Biochemist: The target is a YdhG-like domain-containing protein from Flavobacteriia: MANPKARNTVEYISFSPKWESHFNAIHKVLQNTELEETIKWGAPCYTFKGKNLIGMVGFKNHCAVWFHKGALLKDDNDILINAQPGKTQMLRQIRYTENETVDTQLLENYISETIENEKG

The starting nanobody, numbered sequentially along its chain, is: QVQLVESGGGPVEAGGSLRLSCAASGRTFGLRSMAWFRQAPGKEREFLSVLVLETGSTSIADSVKGRFTMSRDPAKITVYLQMNGLKPEDTAVYYCAASRFGLLPLLSETDLYDDWGQGTQVTVSS

Structural biologist: Every structure and effect here comes from a computed prediction of the interface, not from measurement.

Biochemist: Binder P105, in CDR3, rests against target T88 and L91. Before I put P105->R on the order sheet, does it hurt binding?

Structural biologist: Yes, predicted binding suffers badly, and the mutant has no reliable placement on the target. A long, positive side chain may be unwelcome near target K87 and R92.

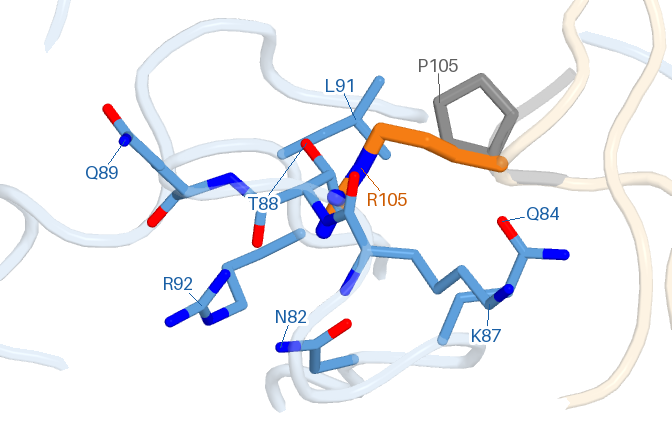
P105->R overlaid on the earlier pose near target K87, T88, L91 and R92, with the old side chain gray, the new one orange and target residues blue. In every panel, a dashed line is a polar contact in that particular model; the discussion ignores those that don't recur across predictions.

Biochemist: Binder D111 hydrogen-bonds to target H62 and the backbones of K60 and N61. Can I order D111->L without worrying about losing binding?

Structural biologist: No, predicted binding drops sharply, and the complex becomes uncertain. Leucine's side chain cannot form hydrogen bonds, so it probably suits this polar loop poorly.

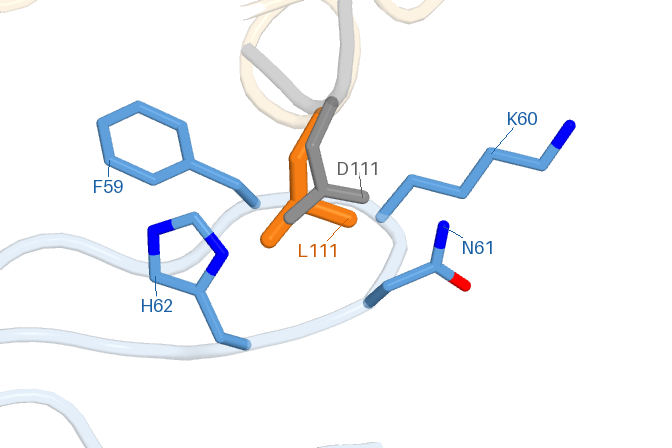
D111->L overlaid on the earlier pose beside target K60, N61 and H62.

Biochemist: Binder L103 lies against target W41, W66 and L91, D111 holds that polar loop, and L112 meets target F59. Rate L103->G/D111->E/L112->V: helps, hurts, or neutral?

Structural biologist: It hurts greatly in the prediction, leaving no dependable structure. Shrinking two leucines plausibly sacrifices hydrophobic contact, but no single substitution can take the blame.

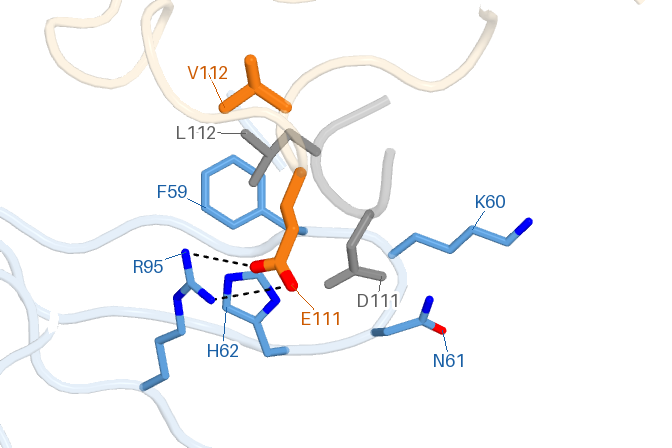
D111->E/L112->V near target F59, K60, H62 and R95.

Biochemist: Take L103->I alone, at that same patch of target W41, W66 and L91. Is it a stronger binder than the starting design?

Structural biologist: No, it is predicted to be far weaker, with no trustworthy pose. Isoleucine is just as greasy but branches nearer the backbone, which suggests that shape matters here.

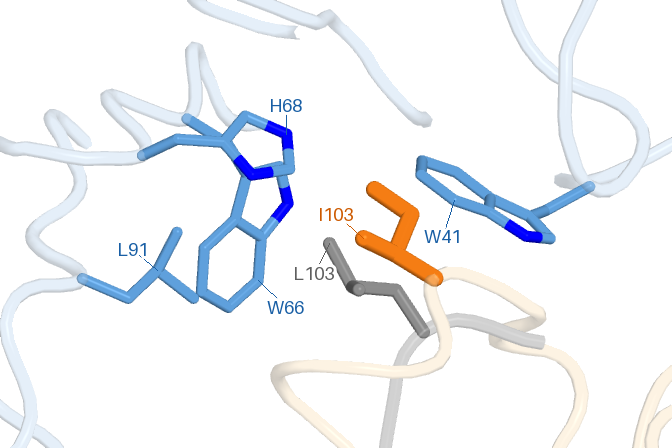
L103->I among target W41, W66, H68 and L91.

Biochemist: Binder G102 makes a backbone-to-backbone hydrogen bond with target W41. Is binding enhanced by G102->D?

Structural biologist: No, modelled binding is greatly diminished, and no clear arrangement emerges. That close backbone approach may need glycine's small size or conformational freedom.

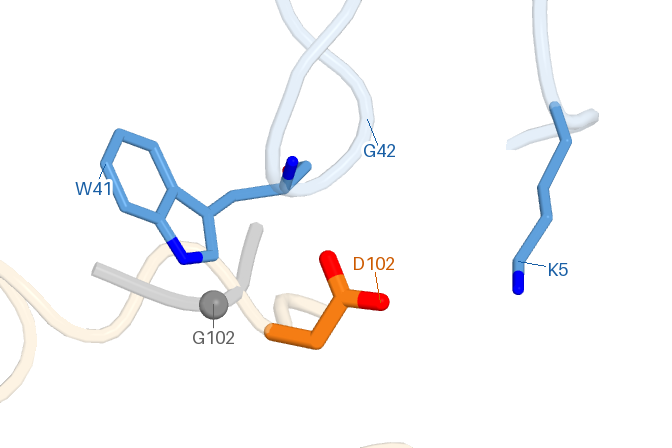
G102->D beside target K5, W41 and G42.

Biochemist: Binder F101 sits among target W41, A43, V57, F59 and W66. If the design acquires F101->W, which way does binding move?

Structural biologist: Steeply downward, by the prediction. The mutant cannot be placed with confidence, but the larger indole may overfill this hydrophobic pocket. The starting nanobody remains the best design so far.

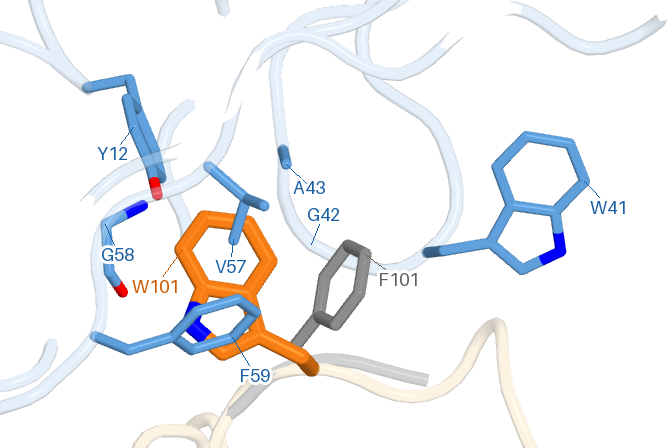
F101->W overlaid on the earlier pose among target W41, A43, V57 and F59.

Biochemist: Back to binder P105, against target T88 and L91. Before I order P105->Q, does it hurt binding?

Structural biologist: No, it is actually predicted to help, and it carries forward. Glutamine only grazes target A83, Q84, Q89 and L91, while binder D111 loses its hydrogen bonds to target K60 and H62. These contacts don't explain the gain. Perhaps glutamine relaxes the loop without bringing arginine's charge.

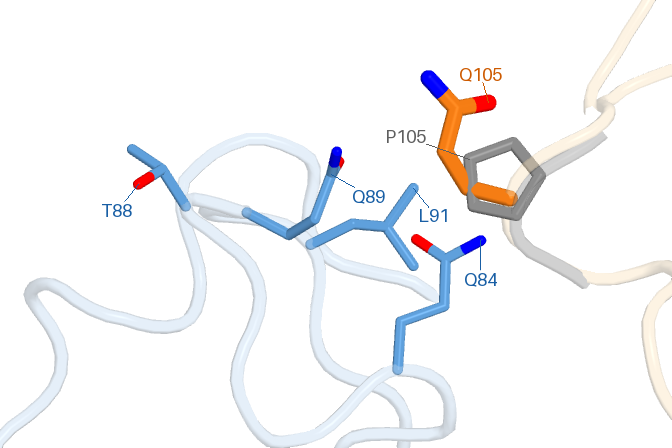
P105->Q near target Q84, T88, Q89 and L91.

Biochemist: Binder E109 forms a salt bridge with target R95. Can I add E109->W without losing binding?

Structural biologist: No, binding is expected to drop. Tryptophan contacts target I81, N82, A83 and R95 and hydrogen-bonds to the A83 backbone. Binder D111 takes over the salt bridge and CDR1 gains contacts at the target's N-terminus, but binder L103 loses target L91. The gains apparently don't repay the losses.

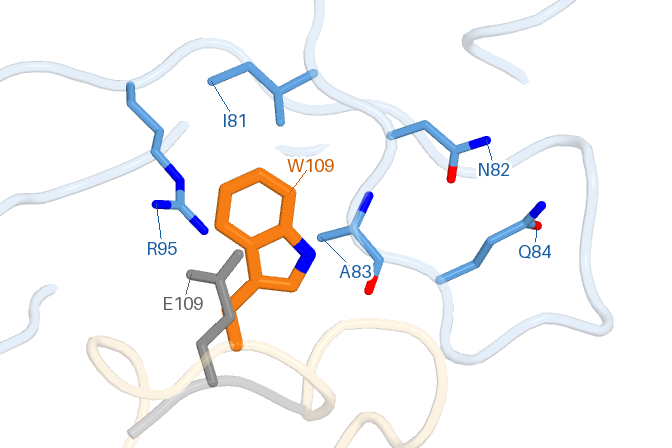
E109->W beside target I81, N82, A83 and R95.

Biochemist: Then rate E109->F, replacing the same partner of target R95: helps, hurts, or neutral?

Structural biologist: It hurts predicted binding severely. Phenylalanine touches target A83 and Q93. Again binder D111 pairs with R95, and L103 comes away from L91. Lacking tryptophan's hydrogen bond, this ring may compensate even less. E109 stays.

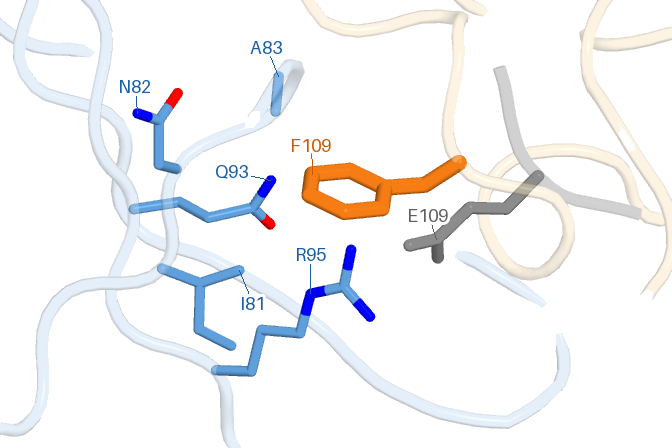
E109->F beside target A83, Q93 and R95.

Biochemist: In CDR1, binder R32 leans on target W41 and G42, close to the positive K5. Is the R32->E mutant stronger than the best design so far?

Structural biologist: Yes, it is predicted to be stronger, and the substitution is kept. Glutamate preserves both contacts and forms a salt bridge with K5. Turning repulsion into attraction is the likely reason.

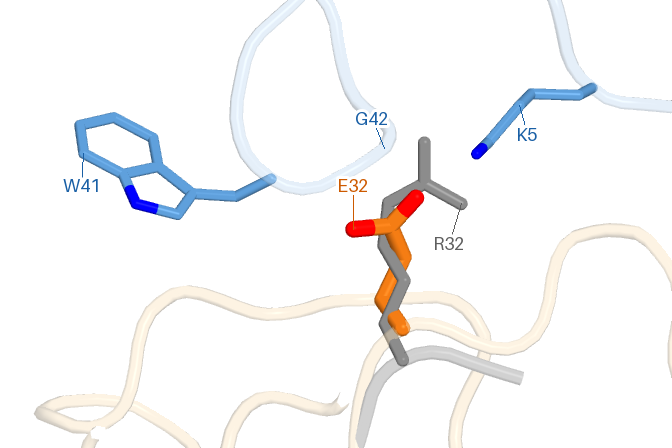
R32->E beside target K5, W41 and G42.

Biochemist: Binder F29 touches target P4 and K5, F101 fills the hydrophobic pocket, and D114 has no consistent partner. Does F29->H/F101->Y/D114->Y enhance binding?

Structural biologist: No, computed binding is much diminished, with no credible pose to inspect. Burying tyrosine's hydroxyl in the pocket could be costly, though the three effects can't be separated.

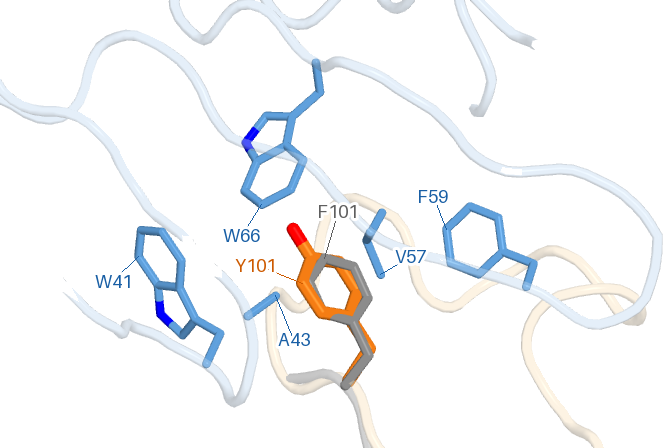
F101->Y among target W41, A43, V57, F59 and W66.

Biochemist: Binder S108 hydrogen-bonds to target Q84, E109 pairs with target R95, and L112 touches target F59. If the best design so far acquires S108->Y/E109->W/L112->D, where does binding go?

Structural biologist: Upward, the prediction says, so all three carry forward. Y108 lies against target A83 and Q84, and W109 against A83. Binder D112 and D111 both form salt bridges with R95. Binder L107 now covers target F59 and L106 reaches target Q93, while R100 loses target N3.

Since E109->W alone is unfavorable in an earlier background, context seems to matter. The aspartate pair may satisfy R95 and free position 109 for an aromatic ring, but no substitution earns the credit alone.

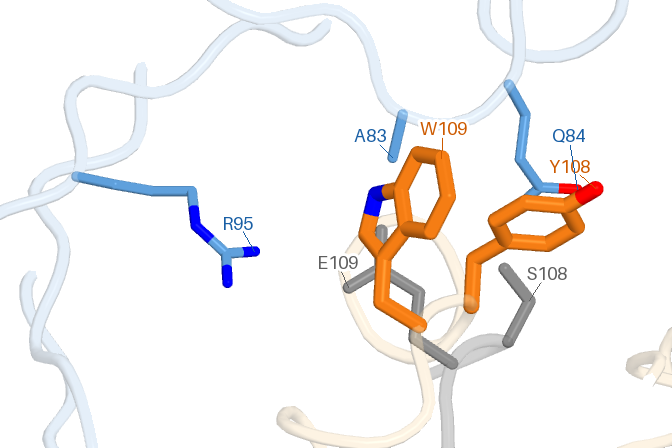
S108->Y/E109->W near target A83, Q84 and R95.

Biochemist: Binder F101 still contacts target W41, A43, V57, F59 and W66. Before F101->L goes on the order sheet, does it hurt binding?

Structural biologist: No, it's essentially neutral in the prediction. Leucine keeps all those contacts except A43, suggesting that the pocket needs a well-fitting hydrophobic group more than an aromatic one. With no clear gain, F101 stays.

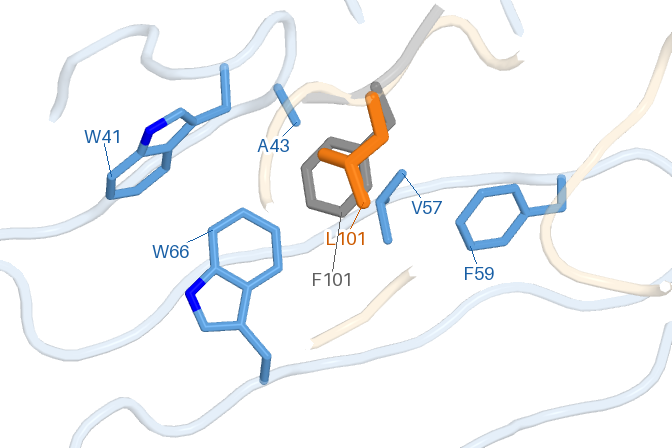
F101->L among target W41, A43, V57, F59 and W66.

Biochemist: Binder G30, in CDR1, only brushes target P4 and K5. Can I order G30->S without worrying?

Structural biologist: Yes, predicted binding holds steady. Serine just skims target N3 and K5, so it probably has little to gain or disturb at this edge. The best design so far keeps G30.

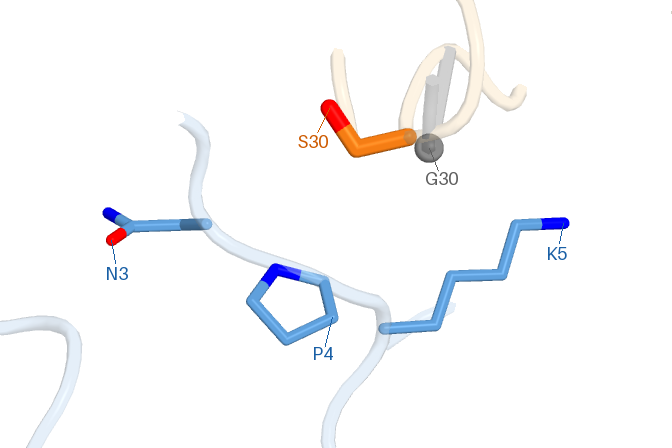
G30->S near target N3, P4 and K5.

Biochemist: Rate F101->Q, in the pocket of target W41, A43, V57, F59 and W66: helps, hurts, or neutral?

Structural biologist: It hurts modelled binding a great deal. Glutamine retains only V57 and F59. Binder R27, L107 and D111 also lose their respective interactions with target A2, F59 and R95. Because the similarly sized leucine is tolerated, polarity is the likely problem.

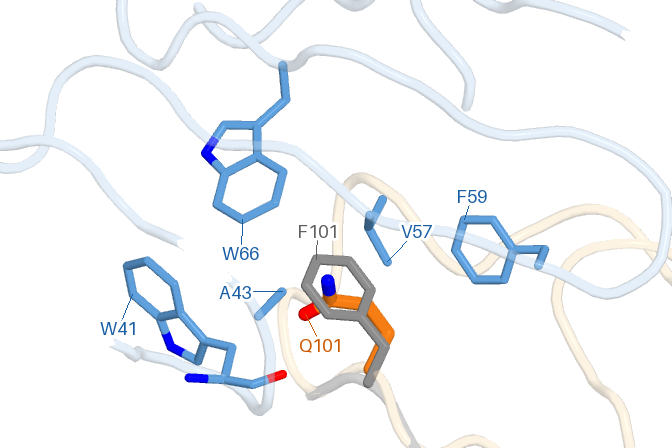
F101->Q among target W41, A43, V57, F59 and W66.

Biochemist: Which design comes out best overall?

Structural biologist: The one carrying R32->E/P105->Q/S108->Y/E109->W/L112->D, which has a confidently modelled interface and is predicted to bind far better than the start: QVQLVESGGGPVEAGGSLRLSCAASGRTFGLESMAWFRQAPGKEREFLSVLVLETGSTSIADSVKGRFTMSRDPAKITVYLQMNGLKPEDTAVYYCAASRFGLLQLLYWTDDYDDWGQGTQVTVSS

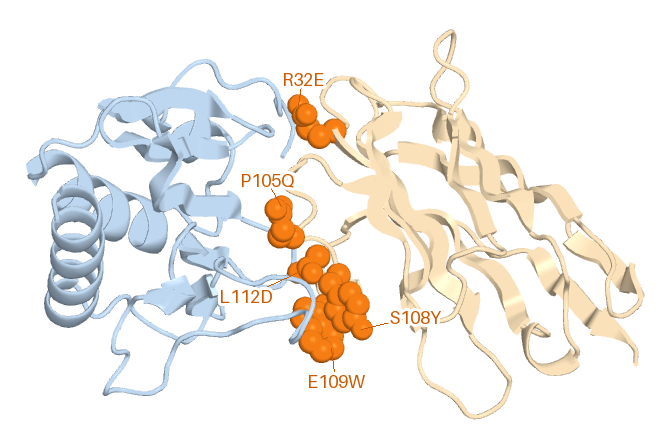
The final complex, with the target pale blue, the binder pale orange and side chains that differ from the start as orange spheres.

Biochemist: So what does this target want from a binder?

Structural biologist: The predictions favor a closely fitted hydrophobic CDR3 core. That means phenylalanine or leucine at 101, glycine at 102 against the target's W41 backbone, and leucine at 103 against target W41, W66 and L91. Binder L106 extends that patch, and framework I60 and D62 hold target K87, though no mutant tests those three.

Around the core, they favor acids facing the target's positive charges: glutamate at 32 for K5, and aspartates at 111 and 112 for R95. Glutamine suits 105. Aromatics at 108 and 109, over target A83, are favored as a package with D112.

They argue against tryptophan or glutamine at 101, aspartate at 102, isoleucine at 103, arginine at 105, leucine at 111, and swapping E109 for an aromatic on its own.